# Antibody Fv recognition of an Actinomyces DUF6457 domain-containing protein

The target was a DUF6457 domain-containing protein from Actinomyces.

Target sequence: MAKEHADETEKMEQMRRWVCAVSTELQIDPGLLAAHEKELLALISTVAHGPSRPGAPMTAFLVGYAVASSGRDADDVITQVRELASSWS

Starting Fv, with heavy chain (HC) and light chain (LC) each numbered sequentially: VH: DVQLVESGGGLVQPGGSRKLSCSASGFQFSNFGMHWVRQAPEKGLEWVAYIRSVRKKKYYADTVKGRFTISRDDPKNTLFLQMTSLRSEDTAMYYCVRKGGRGGFSYMDFWGQGTTLTVSS VL: DIVMTQATSSVPVTPGESVSISCRSSKSLLKSDGNTYLYWFLQRPGQSPQLLIYRASNRASGVPDRFSGSGSGTAFTLTISRLEAEDVGVYYCMQSLEKPYTFGAGTKLELK

Predicted complex (target, then binder):
Amino acid sequence: MAKEHADETEKMEQMRRWVCAVSTELQIDPGLLAAHEKELLALISTVAHGPSRPGAPMTAFLVGYAVASSGRDADDVITQVRELASSWS
Amino acid sequence: DVQLVESGGGLVQPGGSRKLSCSASGFQFSNFGMHWVRQAPEKGLEWVAYIRSVRKKKYYADTVKGRFTISRDDPKNTLFLQMTSLRSEDTAMYYCVRKGGRGGFSYMDFWGQGTTLTVSS
Amino acid sequence: DIVMTQATSSVPVTPGESVSISCRSSKSLLKSDGNTYLYWFLQRPGQSPQLLIYRASNRASGVPDRFSGSGSGTAFTLTISRLEAEDVGVYYCMQSLEKPYTFGAGTKLELK
């Protein structure tokens, strides 16, 4: 339905406004998260529906830490963790 | 300090083969995607190939697809470009290039000194 | 393929002045994520290229603040304020929006 699509678009725009505000507060370039939004959301969904729902936000934190400390491409870190989550029994 | 040192260039006849190497130091090589970029006086800068740090997925410019193979040996901090069926238009300085730090947000942030390949009779 | 055009091939310069270098792309480099995938490189005489600006306007590590990038969509400018002698060389723009990644032909800054 057009209303459900509009509601999903609204939720995503609200999310983007919020994370932009957080990025600004922390003096982080908001383009960094924006460039990896799709891949990160896919990872979090995979973790929440597989290994652990409460582990999903913790996983996001660990990904961010690994990226910052190593300088690795965020999509590469996300790919690595997504493979771990997908193989988790 | 980041260093990228290319080797293996030189003179090769058309139709010949050559393998270029790039030795990396000063960063965790296995964490970064790597490019080859070449520069010829008449053609300028041309992207050649890219290899991811994860799954080692490889990408090529159409001009080299089927003739060149990019590869990496992470334990030895070495990037390779295997070239076959070389043509005169492959004559160039070949640069080893790191995809970029800052979470991959910057791009082509460190370049090696280059190695010259000359394809001539 | 996205064509990157640097219309000016050479600009004579004098230390201390400000200079601007232009680049145009055949397609908008603004992606739906809000990022603009445009980069500037400097190749000094006898050296390999060096990243100056990423995502149109961000200075790479160690790049002096006299270098600034601007522009959007398909038109971009690199500005060097209070130019120094070591700033001579060839300046290239590049896009990473889509493969193959492509470069402009370069704009050479040389001392008058």

All structures and effects on binding described here came from computation, and none from experiment.

## 1. HC F32L, HC G100S and LC N35H

Were the binder to take on HC F32L, HC G100S and LC N35H, the predicted result would be a large loss of binding. In the starting design, HC F32 of CDR-H1 rested against target G71, which HC G100 of CDR-H3 also grazed. LC N35 of CDR-L1 lay against target G31 and hydrogen-bonded to its backbone.

The mutant could not be placed reliably on the target. All three mutations changed the shape of a residue facing a target glycine, where a close fit may matter, but their effects could not be separated.

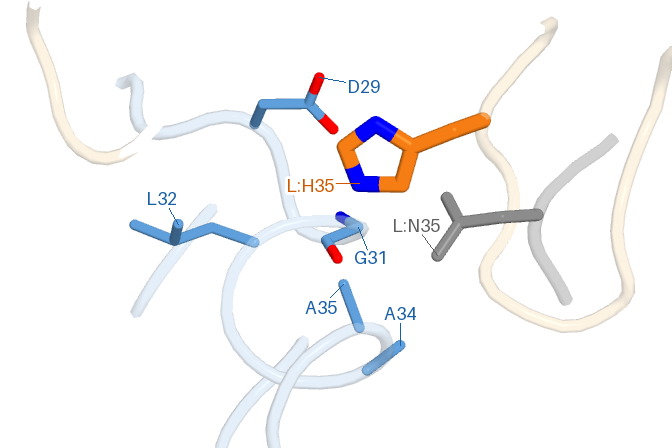
LC N35H is shown near target G31, L32, A34 and A35, with the old side chain in gray, the new one in orange and target residues in blue. The close-ups each come from a single predicted structure, whose polar contacts are dashed; the text counts only contacts that most of the models share.

## 2. HC F32I

HC F32I, compared with the current lead (still the starting design), was predicted to reduce affinity sharply. This mutation alone left the model without a dependable binding pose. Glycine has no side chain, so target G71 offers a stretch of bare backbone that an aromatic ring can cover. Branched isoleucine is also hydrophobic but presumably could not supply the same flat surface.

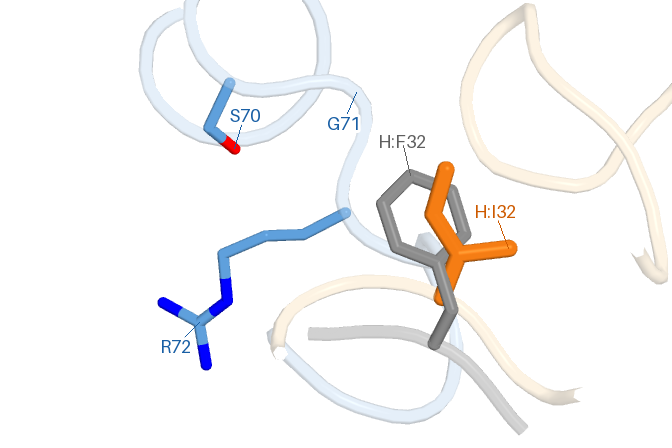
HC F32I is shown with target S70, G71 and R72.

## 3. HC G104R, HC F105Y and LC R55L

Carrying HC G104R, HC F105Y and LC R55L, the binder was predicted to be severely impaired relative to the current lead. In CDR-H3, HC G104 had brushed target G71, R72 and D73, while HC F105 lay against target D29, G31 and L32. LC R55 of CDR-L2 had formed a salt bridge with target D29.

No trustworthy pose emerged. Leucine could not retain the salt bridge, arginine added bulk where there had been no side chain, and tyrosine brought a hydroxyl to a partly nonpolar patch. Any of these might have contributed.

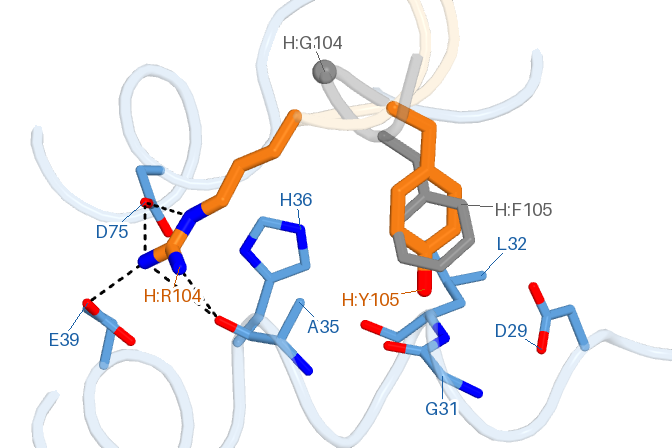
HC F105Y and HC G104R are shown with target residues including D29, G31, L32, A35 and H36.

## 4. LC N35S

For LC N35S, the prediction in a word was "worse". The asparagine had both touched target G31 and hydrogen-bonded to its backbone, and with serine the binding pose became uncertain. Serine can form hydrogen bonds too, but it may have been too short to reach this helical backbone from CDR-L1.

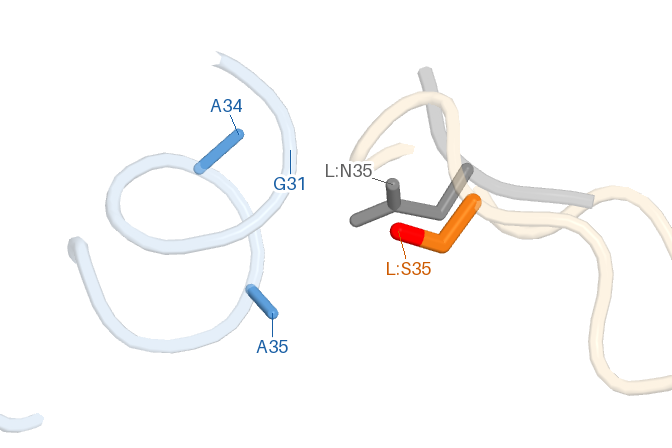
LC N35S is shown with target G31, A34 and A35.

## 5. HC G101S

Next came HC G101S. It was predicted to help binding, and the design became the current lead. The CDR-H3 glycine had only skimmed target G71. Serine settled against that residue, made a backbone-to-backbone hydrogen bond with it, and also hydrogen-bonded to the backbone of target R72.

Further along CDR-H3, the HC G104 backbone gained a hydrogen bond to target H36, and HC S106 gained one to target D73. Serine is less flexible than glycine, so it may have steadied the loop in a shape that suited the target.

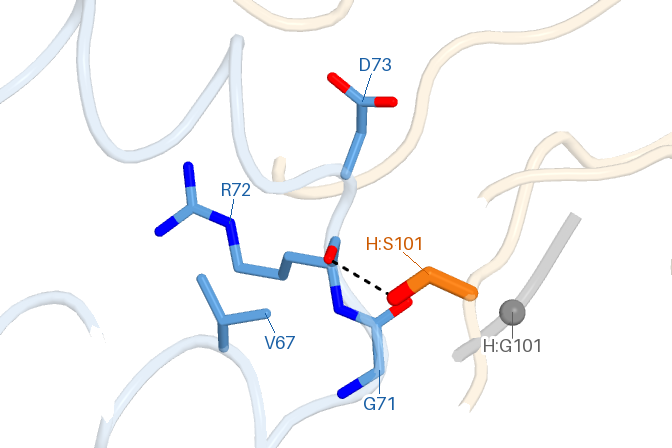
HC G101S is shown with target V67, G71, R72 and D73.

## 6. HC G33M, HC R52K and HC K99R

Had the binder taken on HC G33M, HC R52K and HC K99R, the expected result would have been a large loss of binding. At HC 33 in CDR-H1, methionine pressed against target D73 and D76, whereas glycine had only grazed the latter. At HC 52 in CDR-H2, lysine kept the salt bridge to target D76 but lost arginine's hydrogen bond to target T79. At HC 99 in CDR-H3, the salt bridge to target D73 dwindled to a glancing contact.

One possible reading is that the nonpolar methionine crowded acidic groups that needed polar partners, although no design tested it alone.

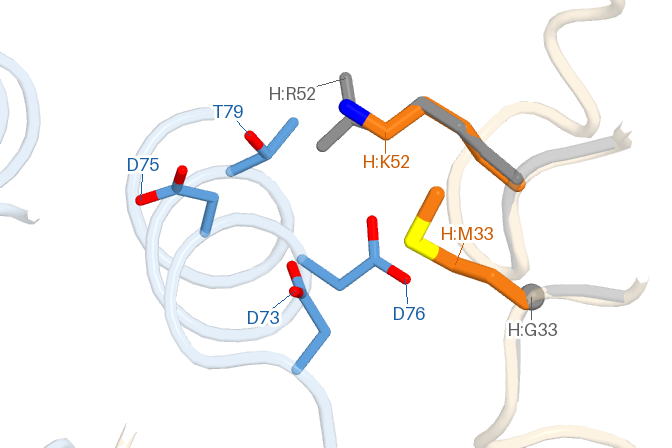
HC R52K and HC G33M are shown with target D73, D75, D76 and T79.

## 7. HC R52N, LC Y37L and LC R55N

HC R52N, LC Y37L and LC R55N, compared with the current lead, were predicted to reduce affinity greatly, and no convincing complex was obtained. HC R52 had engaged target D76 and T79, LC R55 had paired with target D29, and LC Y37 of CDR-L1 had lightly touched target A35. Replacing the arginines with short, neutral asparagines removed positive charge opposite both acidic sites, a plausible but unisolated cause.

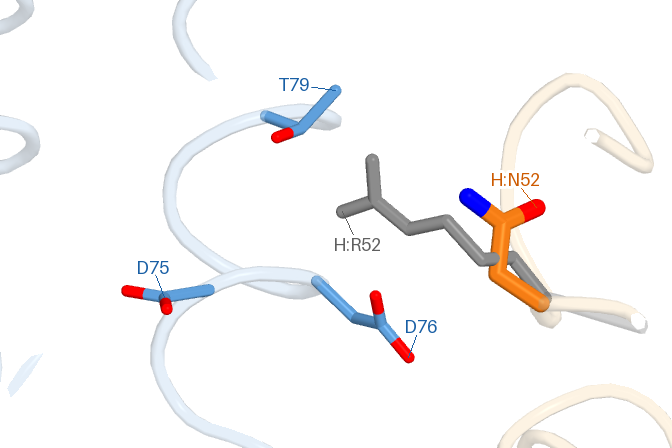
HC R52N is shown with target D75, D76 and T79.

## 8. HC F32Y, HC S101K, LC D33Y and LC N35S

With HC F32Y, HC S101K, LC D33Y and LC N35S, the binder was predicted to be heavily impaired, and its position on the target was unresolved. The mutations disturbed both HC F32 and HC S101 at target G71. In CDR-L1, they put a large ring where LC D33 had lain against target A34 and A35, and shortened the residue bonded to target G31.

LC N35S had already been unfavorable alone. The larger loss here suggested that the added bulk elsewhere also carried a cost, without showing at which position.

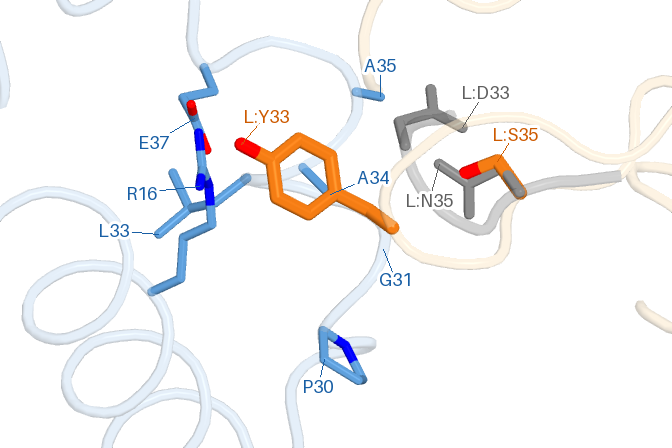
LC D33Y and LC N35S are shown near target G31, A34 and A35, with the variant laid onto the earlier design's pose.

## 9. HC K57E, HC K99R and LC K99Y

For HC K57E, HC K99R and LC K99Y together, the one-word forecast was "better", and all three were carried forward in the current lead. HC R99 maintained the salt bridge that lysine had made with target D73. Neither HC 57 in CDR-H2 nor LC 99 in CDR-L3 touched the target consistently, before or after mutation.

The contacts therefore did not explain the gain. They did show that arginine at HC 99 could pair with target D73, so its poor contact in design 6 probably reflected the accompanying mutations.

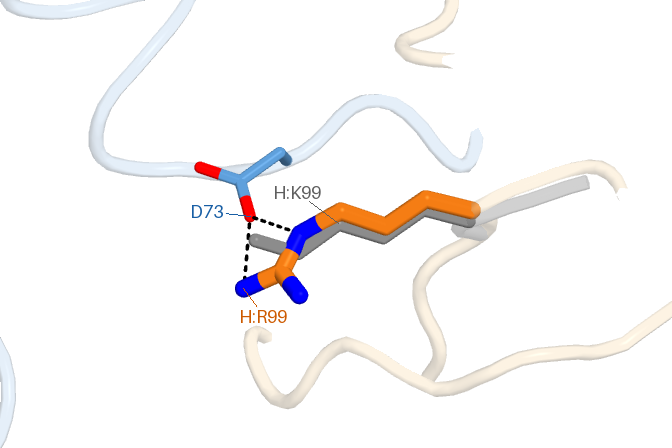
HC K99R is shown with target D73.

## 10. HC N31E

The next mutation was HC N31E. It was predicted to leave binding about the same and was not retained. Like the asparagine in the current lead, glutamate at this CDR-H1 position lay against target R72, and it added a hydrogen bond involving the backbone. The bond from HC S101 to the target R72 backbone, which had lapsed in the lead, also returned.

Although the charges were complementary, no salt bridge appeared, and the added hydrogen bonds brought no clear predicted benefit.

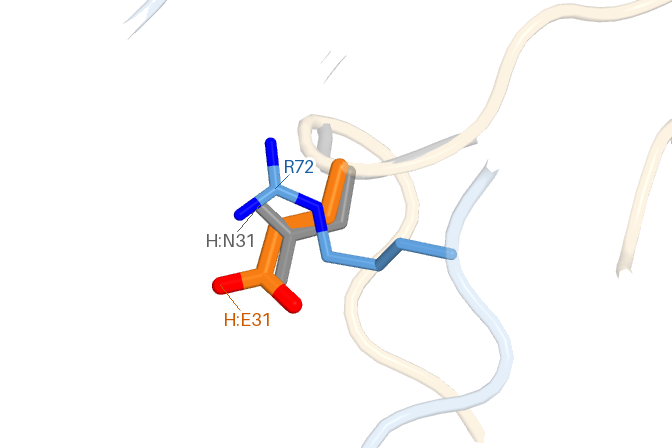
HC N31E is shown with target R72.

## 11. HC N31Q, HC R52H, HC S53N and HC V54N

Were HC N31Q, HC R52H, HC S53N and HC V54N introduced, the modelled result would be a steep loss of binding. HC N31 had contacted target R72, while the other residues formed a CDR-H2 patch against a target helix. There, HC R52 made a salt bridge with target D76 and hydrogen bonds to target T79 and the D75 backbone. HC S53 hydrogen-bonded to target D76, and HC V54 nestled against target D76 and T79.

The mutant had no reliable pose. Histidine lacks arginine's reach and dependable charge, and asparagine lacks valine's nonpolar surface, so the patch may have been weakened in several ways at once.

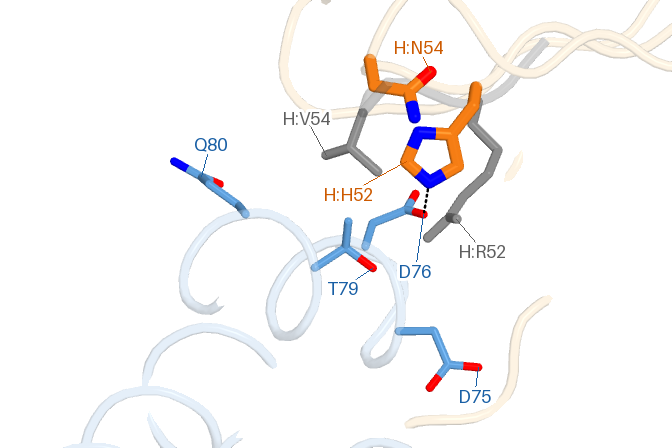
HC R52H and HC V54N are shown with target D75, D76, T79 and Q80.

## 12. HC N31W, HC R102Q, HC Y107F and LC N58Y

HC N31W, HC R102Q, HC Y107F and LC N58Y, compared with the current lead, were predicted to enhance affinity, and this design took its place. Tryptophan at HC 31 kept the contact with target R72 and extended to target S70, while neighboring HC F32 lost a contact it had been making with target R72. LC Y58 in CDR-L2 came just within reach of target D29. HC 102 and HC 107 in CDR-H3 had no lasting contact with the target in either form.

A broad indole ring is well suited to lying along an arginine side chain. It offered the most visible explanation, but the gain could be assigned only to the set.

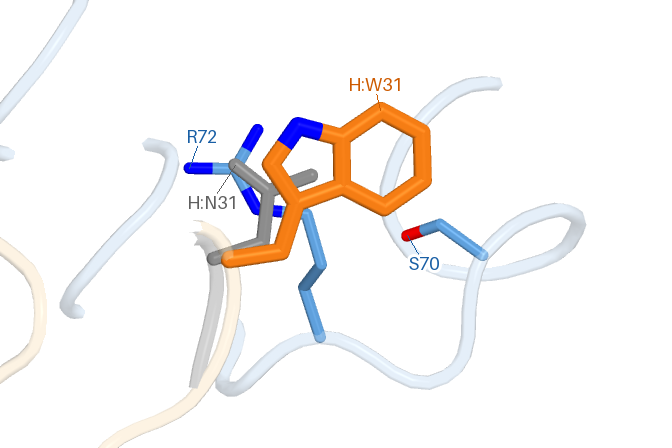
HC N31W is shown with target S70 and R72.

## 13. HC S53A

Carrying HC S53A, the binder was predicted to be essentially unchanged in binding, and the current lead kept its serine. Alanine gave up the hydrogen bond to target D76 and made only faint contact with it. That bond was apparently dispensable, perhaps because HC R52 already gave the aspartate a charged partner.

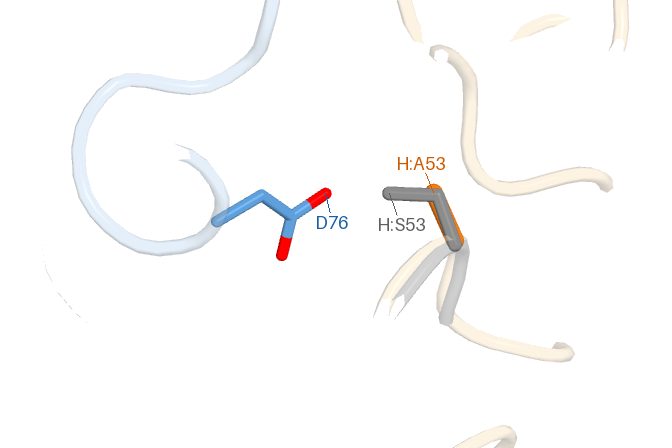
HC S53A is shown with target D76.

## 14. HC G100R, HC S101A, HC G104S and HC F105Y

The computed verdict on HC G100R, HC S101A, HC G104S and HC F105Y, all in CDR-H3, was "much worse". HC R100 made fuller contact with target G71 than glycine had. HC A101 kept the backbone hydrogen bond to target G71 but now leaned on target D73.

HC S104 lost glycine's backbone hydrogen bond to target H36 and merely brushed that helix. HC Y105 gave up phenylalanine's contacts with target G31 and L32 and only grazed target D29. The bond from HC S106 to target D73 also disappeared. The loop seemed to have been unseated, possibly because side chains at the former glycine positions altered its shape.

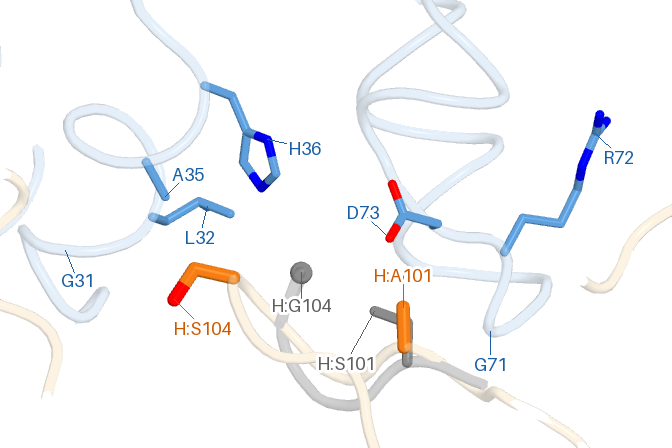
HC S101A and HC G104S are shown with target G31, L32, A35, H36, G71, R72 and D73.

## 15. HC F32L, HC Y50I and LC Y58I

Consider HC F32L, HC Y50I and LC Y58I. Together they were predicted to hurt binding badly and were not retained. Leucine at HC 32 only skimmed target G71 and R72, whereas phenylalanine had rested firmly on the glycine. The isoleucines lost the light contacts of HC Y50, in CDR-H2, with target D76 and of LC Y58 with target D29.

HC R52 gained a salt bridge to target D73 but lost its hydrogen bond to target T79, and HC F105 gained contact with target A35. These additions evidently did not compensate. The result agreed with design 2 in favoring phenylalanine at HC 32, although the other mutations may have contributed.

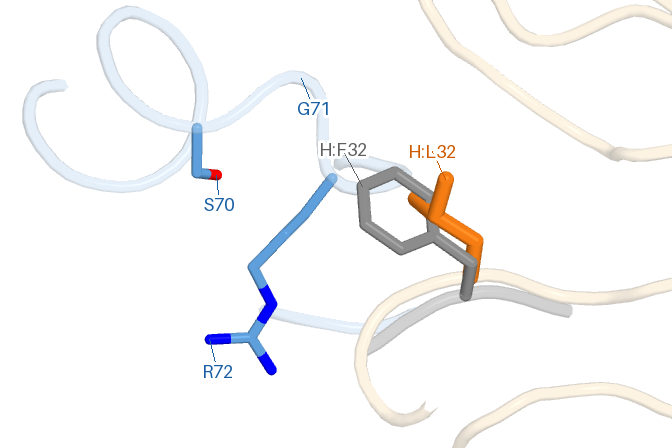
HC F32L is shown with target S70, G71 and R72.

## The resulting design

Design 12 was the best overall, with a confidently modelled interface and far better predicted binding than the start. It carried HC N31W, K57E, K99R, G101S, R102Q and Y107F, together with LC N58Y and K99Y.

Its sequence: VH: DVQLVESGGGLVQPGGSRKLSCSASGFQFSWFGMHWVRQAPEKGLEWVAYIRSVRKEKYYADTVKGRFTISRDDPKNTLFLQMTSLRSEDTAMYYCVRRGSQGGFSFMDFWGQGTTLTVSS VL: DIVMTQATSSVPVTPGESVSISCRSSKSLLKSDGNTYLYWFLQRPGQSPQLLIYRASYRASGVPDRFSGSGSGTAFTLTISRLEAEDVGVYYCMQSLEYPYTFGAGTKLELK

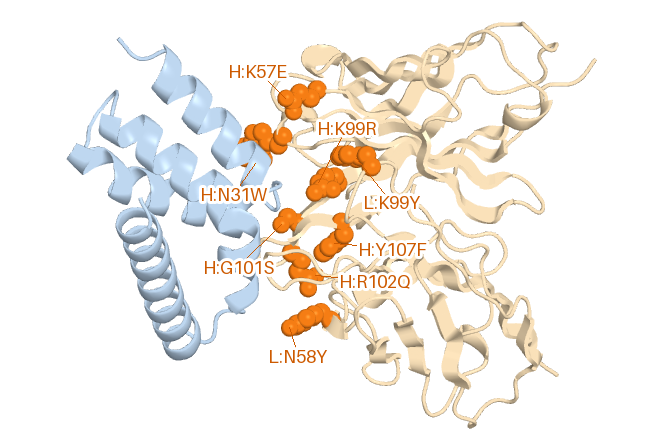
The whole complex is shown with the target in pale blue, the binder in pale orange and the side chains that differ from the start as orange spheres.

## What this target wants from a binder

At the target loop around G71, the predictions favored close surface contact and backbone hydrogen bonding. The clearest evidence was for phenylalanine at HC 32 and serine at HC 101, each tested by a single mutation. Tryptophan at HC 31, against target S70 and R72, was supported as part of a set.

Opposite the target's acidic residues, the favored design placed arginines: HC R52 at target D76, HC R55 at target E83, HC R99 at target D73 and LC R55 at target D29. HC V54 added nonpolar contact with target D76 and T79, HC S106 hydrogen-bonded to target D73, and HC 53 tolerated either serine or alanine.

Along the target helix spanning G31 to H36, the predictions favored asparagine at LC 35 to reach the backbone. The best design also kept HC F105 against target G31 and L32, HC G104 bonded to target H36, and LC D33 beside target A34 and A35.

The predictions argued most directly against isoleucine at HC 32 and serine at LC 35. On evidence from combined mutations only, they also disfavored other replacements of HC F32, tyrosine at HC 105, loss of the arginine at HC 52 or LC 55, and side chains at HC G33, G100 or G104.